User: The target is the Peptidase M15A C-terminal domain-containing protein from Microbulbifer.

Target sequence: MFQNDYFTESELACRCCGKNYFKEETLKRLIRVRKRFAKPMIINSGYRCLVHNARLNATMTHATGQAVDVQVALGRAYRLIQIAQEEGFTGIGVKQKGQFKSRFLHLDDLEPILSERTRPTIWSY

Starting minibinder: NRRRELAEELRAQSRAQAAGLSAAELEEVMRAQIRRSTHPAILRRMLDEFLANPEHQFEIAVEFLVFVLMFSGLGPDDDDAQ

The two are predicted to dock like this:
């Protein structure tokens, strides 16, 4: 992962093992979002290794290194969705219920696959 | 050719991520993706081949991962358990 002023390797690395296969193009996109958002972005999850992802029973989005979960709520979440869409994040998962610290957005830039994966898209948890 | 380039990128990444995983870990990963797949029959055949061919398990697992990333339908992402 290239050096930058906005995100550390440890923020984006797998929480279970410290491996970091976060994609360079996705990181560049995330930096553009961070610059426009102009506030600290709390990263709940970036890259997930295959084993950690399997234990969470999750789809492969974080295991591609193209997905990030950002802790954010209310008006800031609304603003973050707008910026993320404009910067090219096309998979958006919304969790905006419960305690504020449990609220987050999933952002990914996975490619659409005809008949198999819709992008752009939005979903709720 | 964007689709060809995507497949090559996904294969290289899958090899890198699967490197160093045991056969048991690869099986755990494969079974987890079968549970979530809209194409479980194809993935189960790949898992059966994986189990039947110990000397080729790494390569079979890599092709499994590429298939999941390229062709398996993904519903809404539910990475968090809320």
């Amino acid at each position: 992962m290239f050096q930058n002023d906005y995100f550390t390797e440890s923020e984006l690395a797998c929480r279970c093992c410290g491996k970091n296969y976060f994609k360079e193009e996705t990181l560049k996109r995330l930096i553009r979002v961070r610059k426009r958002f102009a506030k600290p972005m709390i990263i709940n999850s970036g890259y997930r290794c295959l084993v950690h992802n399997a234990r969470l029973n999750a789809t492969m989005t974080h295991a591609t290194g193209q997905a990030v979960d950002v802790q954010v709520a209310l008006g800031r979440a609304y603003r973050l969705i707008q910026i993320a869409q404009e910067e090219g994040f096309t998979g958006i998962g919304v969790k905006q219920k419960g305690q504020f610290k449990s609220r987050f957005l999933h952002l990914d830039d996975l490619e659409p696959i005809l008949s198999e994966r819709t992008r752009p898209t939005i979903w709720s948890y | 050719n964007r689709r060809r380039e995507l497949a090559e990128e996904l294969r290289a990444q899958s090899r890198a991520q699967a490197a160093g995983l045991s056969a048991a870990e690869l099986e755990e990963v494969m079974r987890a993706q079968i549970r979530r797949s809209t194409h479980p029959a194809i993935l189960r055949r790949m898992l059966d081949e994986f189990l039947a061919n110990p000397e080729h398990q790494f390569e079979i697992a890599v092709e499994f991962l590429v298939f999941v990333l390229m062709f398996s339908g993904l519903g809404p992402d539910d990475d968090d358990a809320q």

All structures and effects on binding here are computed, not measured.

Can I order D79A without worrying about losing binding?

Expert: Yes, binding is predicted to hold steady. The binder's D79 sits in a loop and only grazes the target's L56, A58, T59 and Y125. Alanine still brushes A58 and Y125, so the acid seems to contribute little. The starting design remains the parent, the best design so far and the one each round mutates.

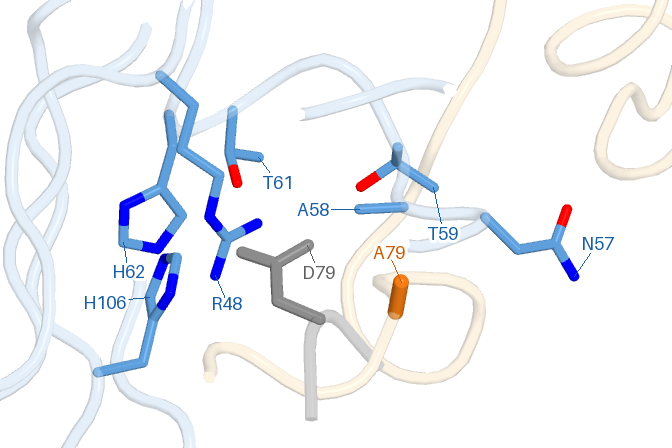
D79A, with the old side chain in gray, the new one in orange and target residues, including A58 and T59, in blue. These views use one predicted model apiece and draw its polar contacts as dashes; the text counts only contacts that most of the models share.

User: Should I expect E9R with R36K to boost binding?

Expert: Yes, a boost is predicted. In the binder's first helix, E9 makes only faint contact with the target's K23. Arginine forms a salt bridge with the target's E111, though it also puts a positive charge near K23. In the second helix, K36 lies against the target's N57, A58 and T59 but lacks the hydrogen bond R36 makes to the N57 backbone. The salt bridge is a plausible cause, but this round cannot separate the mutations. Both enter the parent.

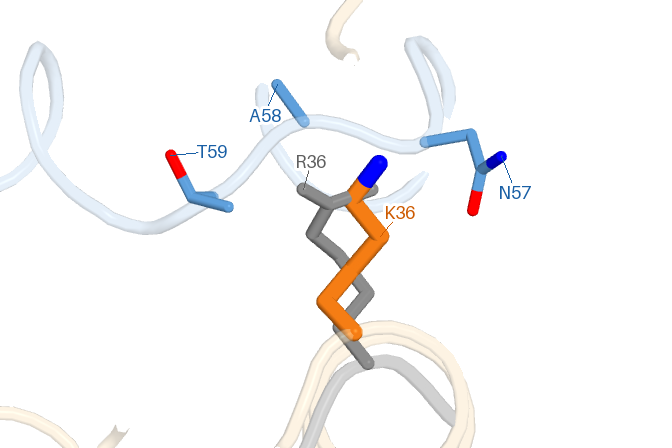
R36K beside the target's N57, A58 and T59.

User: Is the variant with Q13Y and H39Y an upgrade or a downgrade?

Expert: A predicted downgrade, so the parent stays. Q13, in the binder's first helix, rests on the target's T64. Tyrosine also reaches the target's Y21 and A63 and hydrogen-bonds to the backbone of A63, T64 and G65. In a binder loop, Y39 keeps the hydrogen bond H39 makes to the target's E116 and adds close contact with it. These added contacts do not explain the decline, and either mutation could be responsible.

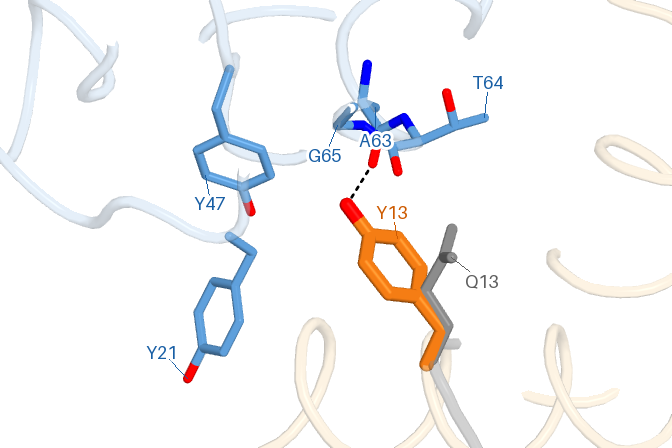
Q13Y among the target's Y21, Y47, A63, T64 and G65.

User: Does L21I with A81L give a stronger or weaker binder than the parent?

Expert: Neither, it is modelled as about on par. At binder loop position 21, isoleucine covers the target's hydrophobic L50 and V51 just as leucine does. The binder's A81, also in a loop, has no consistent partner, whereas leucine reaches the target's F104 and Y125. The binder's L74 also picks up the target's L110. The extra nonpolar contact brings no evident benefit, and neither mutation is kept.

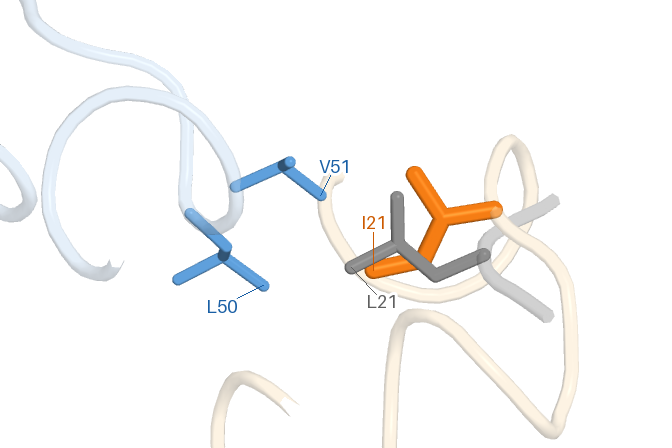
L21I next to the target's L50 and V51.

User: True or false: L6M with H39S weakens the binder.

Expert: True, predicted binding becomes far weaker. In the binder's first helix, M6 leans on the target's E111 as L6 does. S39 loses the histidine's hydrogen bond to the target's E116 and finds no lasting replacement, although the binder's Q13 gains one to the target's T64 backbone. Serine may be too short to reach E116, but L6M could share the blame. The parent is unchanged.

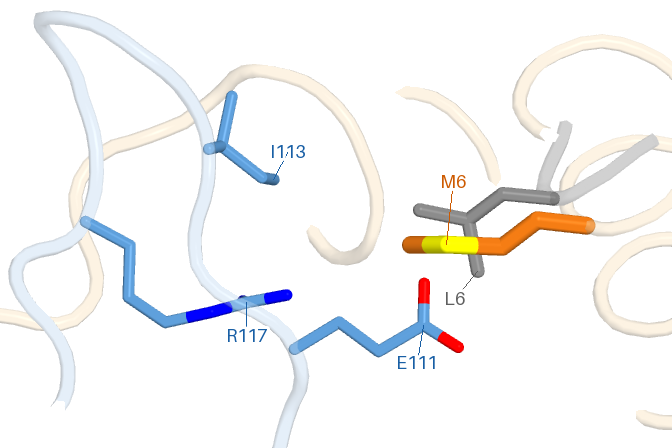
L6M with the target's E111, I113 and R117.

User: Does A16Y compromise binding relative to the parent?

Expert: No, it matches the parent in the predictions. A16, in the binder's first helix, hardly reaches the target's Y21, while the larger tyrosine settles against it. Two aromatic rings can pair favorably, but this contact appears to add little, and alanine stays.

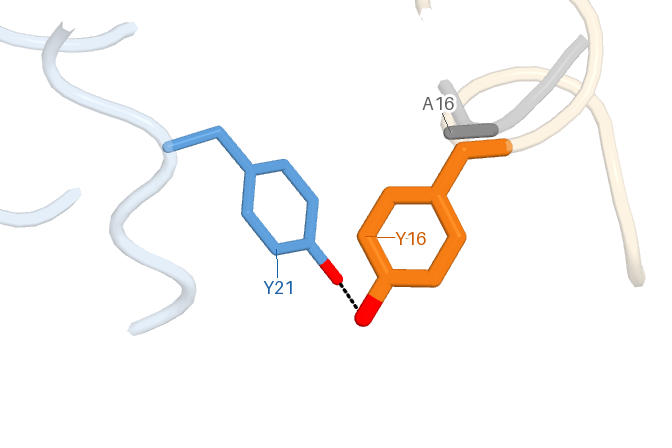
A16Y beside the target's Y21.

User: Can I order L74S without risking a loss of binding?

Expert: Yes, binding is expected to hold. The binder's loop residue L74 lies against the target's R117, and serine touches both R117 and its neighbor T118. A small polar residue does about as well, which suggests that hydrophobic bulk is not essential here. The parent keeps L74.

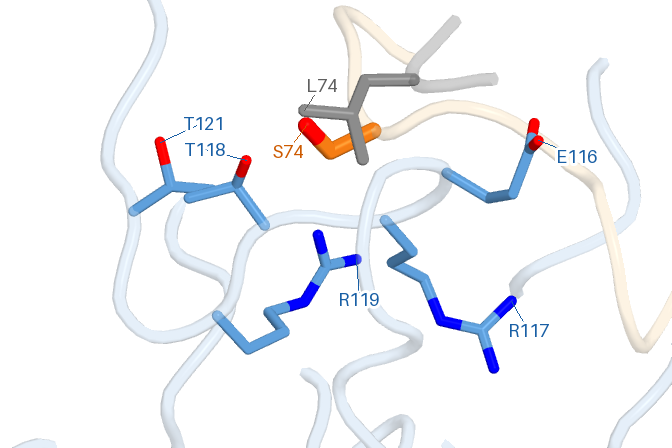
L74S near the target's E116, R117, T118 and R119.

User: Should I expect a boost from Q17S?

Expert: No, expect no real change. Q17, in the binder's first helix, contacts the target's Y47 and L50 and hydrogen-bonds to Y47 and the backbone of the target's A63. The shorter serine retains only the L50 contact. Those hydrogen bonds may be worth little more than the bonds to water they replace. Q17 stays.

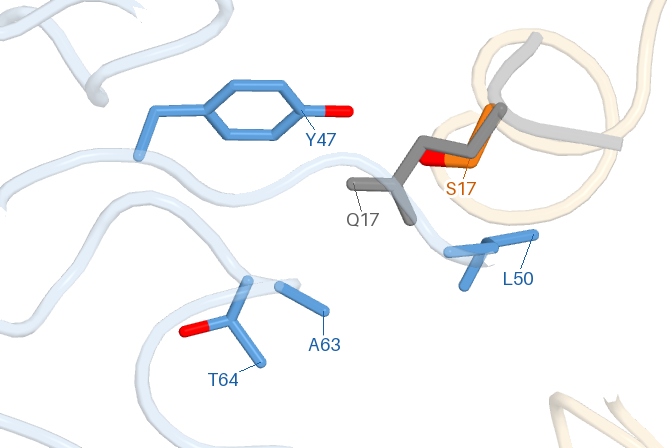
Q17S with the target's Y47, L50, A63 and T64.

User: Is E28V with D78W an upgrade or a downgrade?

Expert: A large predicted downgrade. E28, in the binder's second helix, lies along the target's R55 and forms a salt bridge with it, whereas valine merely skims the target's A54. The binder's loop residue D78 hydrogen-bonds to the target's T59, which tryptophan only brushes. Losing either polar interaction could be costly, and the round does not show which matters more. Neither mutation goes forward.

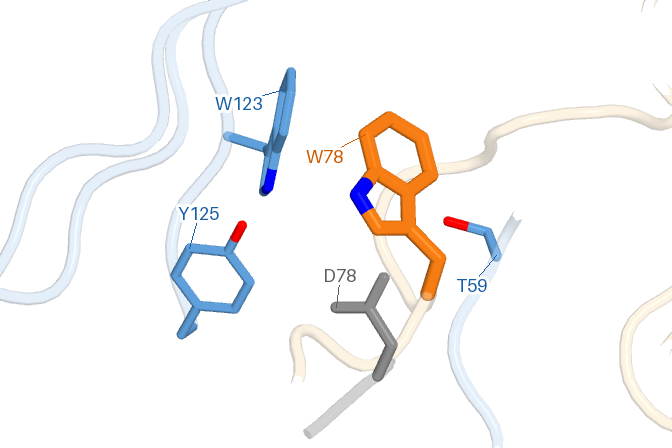
D78W near the target's T59, W123 and Y125, with the old binder laid onto the new pose.

User: Is the Q13D variant a stronger or weaker binder than the parent?

Expert: Far stronger, by prediction. This first-helix position trades glutamine's contact with the target's T64 for a salt bridge with the target's K23. Charge pairing is the likely reason, as neither glutamine nor the earlier tyrosine can supply it. The acid may also ease the repulsion between K23 and the binder's R9. Q13D joins E9R and R36K in the parent.

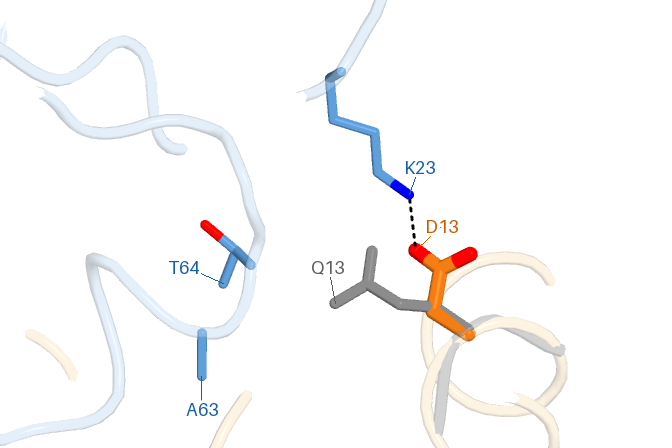
Q13D with the target's K23, A63 and T64.

User: True or false: D78L makes this a weaker binder.

Expert: False; its computed binding barely shifts. In this parent, the binder's loop residue D78 only grazes the target's N57 and Y125, and leucine has no stable contact at all. There seems to be little to lose here, and the parent keeps D78.

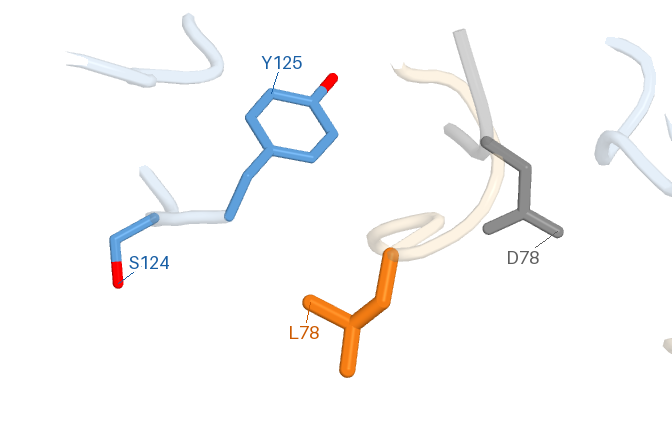
D78L near the target's S124 and Y125, with the old binder superimposed on the new pose.

User: Does Q17S compromise binding now that the parent carries D13?

Expert: No, it is again predicted to match the parent. The binder's Q17 touches the target's Y21, Y47 and L50, with the same hydrogen bonds to Y47 and the A63 backbone, and serine keeps only L50. The same result in two parents suggests that this well-connected glutamine is dispensable. With nothing gained, the mutation is set aside.

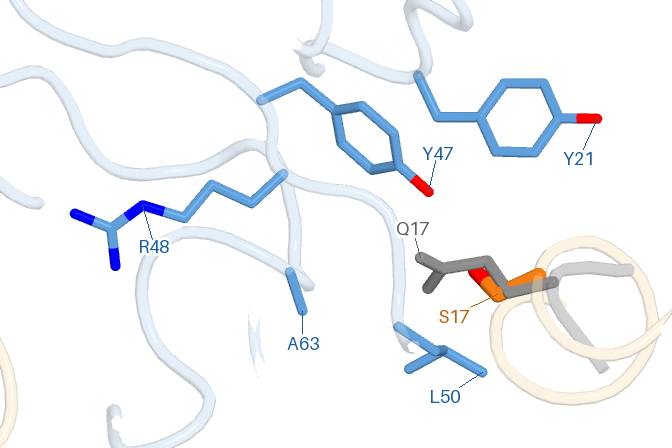
Q17S among the target's Y21, Y47, L50 and A63.

User: Can I order F71N without worrying about losing binding?

Expert: Yes, binding is predicted to improve. At this binder loop position, both phenylalanine and asparagine sit against the target's E116, so the contacts do not explain the gain. A small polar amide may suit an acidic neighbor better than a nonpolar ring does, or it may favor the loop's bound shape. F71N enters the parent.

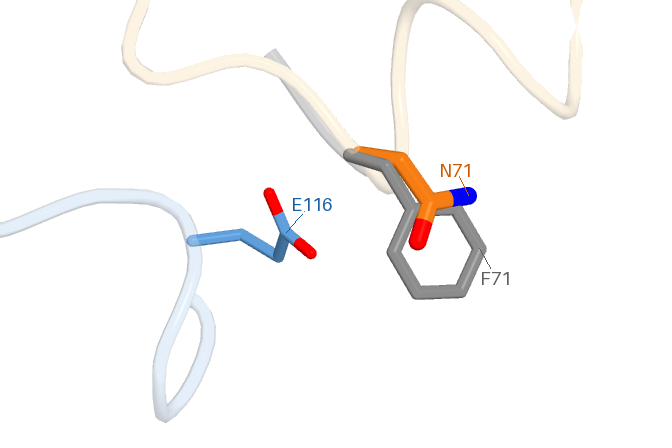
F71N beside the target's E116.

User: Should I expect the reversal K36R to boost binding?

Expert: No, the prediction is essentially unchanged. In this parent, either residue on the binder's second helix lies along the target's N57, A58 and T59 and hydrogen-bonds to the N57 backbone. Their equivalence hints that E9R accounts for the earlier joint gain, although the parent has changed since then. K36 stays.

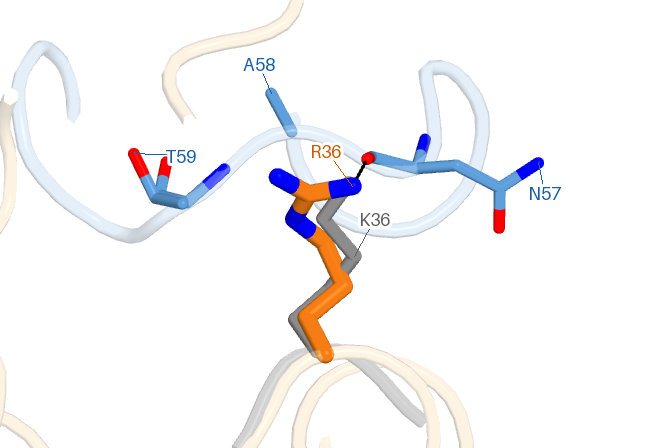
K36R alongside the target's N57, A58 and T59.

User: For binding to the target, is E25Q an upgrade or a downgrade?

Expert: Neither; it is modelled as a sideways move. E25, in the binder's second helix, rests on the target's V51, and the similarly shaped glutamine does the same. Contact with a nonpolar valine presumably has no use for the charge. The parent keeps E25.

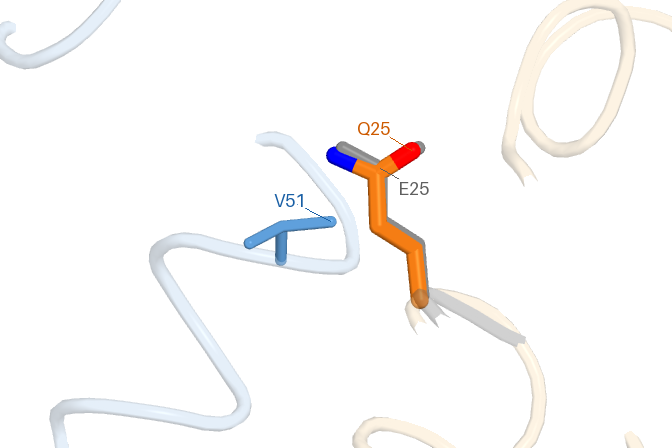
E25Q next to the target's V51.

User: Is the V29I variant stronger or weaker than the parent?

Expert: Weaker, according to the prediction. V29, in the binder's second helix, nestles against the target's L50 and V51. Isoleucine has the same partners, so the contacts alone give no reason. Its extra carbon may crowd an already snug hydrophobic fit. V29 stays.

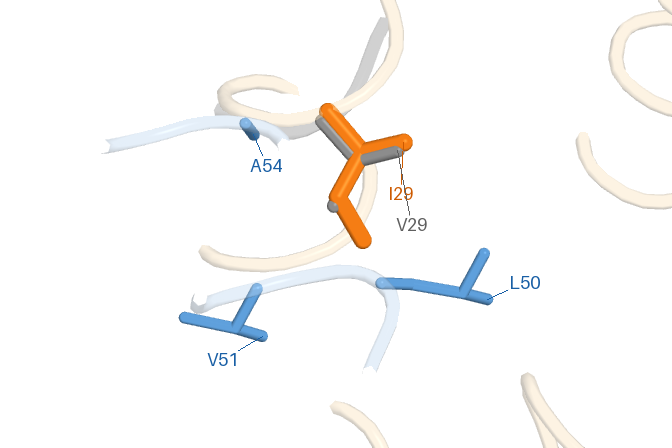
V29I with the target's L50, V51 and A54.

User: True or false: L74Y weakens binding.

Expert: False; predicted binding hardly moves. The binder's loop residue L74 now contacts the target's T59, M60, L110 and R117, and its backbone hydrogen-bonds to the target's R119. Tyrosine keeps all of this and adds the target's T61. With serine also tolerated in an earlier parent, side-chain size seems to matter little here. The parent is unchanged.

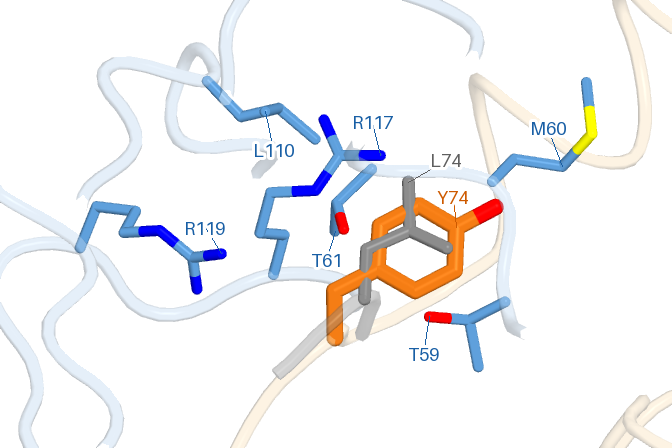
L74Y among the target's T59, M60, T61, L110, R117 and R119.

User: Does A16R compromise binding relative to the parent?

Expert: No, it is computed to match it. From the binder's first helix, arginine lies against the target's Y21, which alanine scarcely reaches, but it brings a like charge near the target's K23. The binder's L74 also loses contact with the target's T59. These effects may cancel, or each may be small. A16 stays.

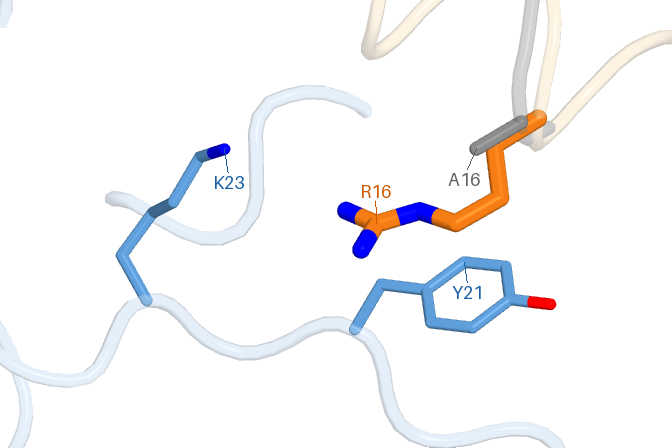
A16R near the target's Y21 and K23.

User: Which design comes out best overall?

Expert: The one carrying E9R, Q13D, R36K and F71N, which is predicted to bind far better than the starting design and has a confidently modelled interface.

Its sequence is: NRRRELAERLRADSRAQAAGLSAAELEEVMRAQIRKSTHPAILRRMLDEFLANPEHQFEIAVEFLVFVLMNSGLGPDDDDAQ

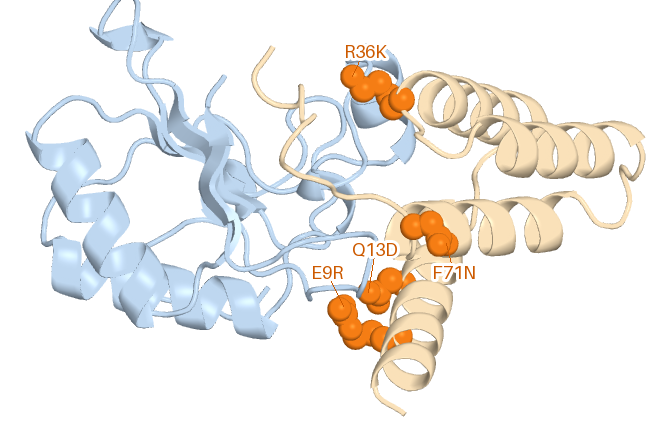
The whole final complex, with the target in pale blue, the binder in pale orange and the side chains that differ from the start as orange spheres.

User: What does this target want from a binder?

Expert: The predictions favor well-placed complementary charges. The clearest case is an aspartate at binder position 13, facing the target's K23. They also support R9 facing the target's E111, E28 facing its R55 and H39 hydrogen-bonding to its E116, although that evidence comes from paired mutations. Beside E116, binder position 71 does better with asparagine than with phenylalanine, and either lysine or arginine serves at 36, along the target's loop from N57 to T59.

In the model, the binder's L21, V29 and L65 cover the target's hydrophobic patch at L50 and V51, and valine is favored over the larger isoleucine at 29. The binder's backbone at 69 and from 72 to 75 makes hydrogen bonds with the target's E116, R117, R119 and W123, so that stretch's shape is probably worth preserving.

The predictions argue against adding bulk at 29 and against the pairs Q13Y with H39Y, L6M with H39S, and E28V with D78W. Binder positions 16, 17, 25, 74 and 79 tolerate the substitutions tried, but larger side chains that simply touch more of the target, as at 16 and 74, bring no predicted gain.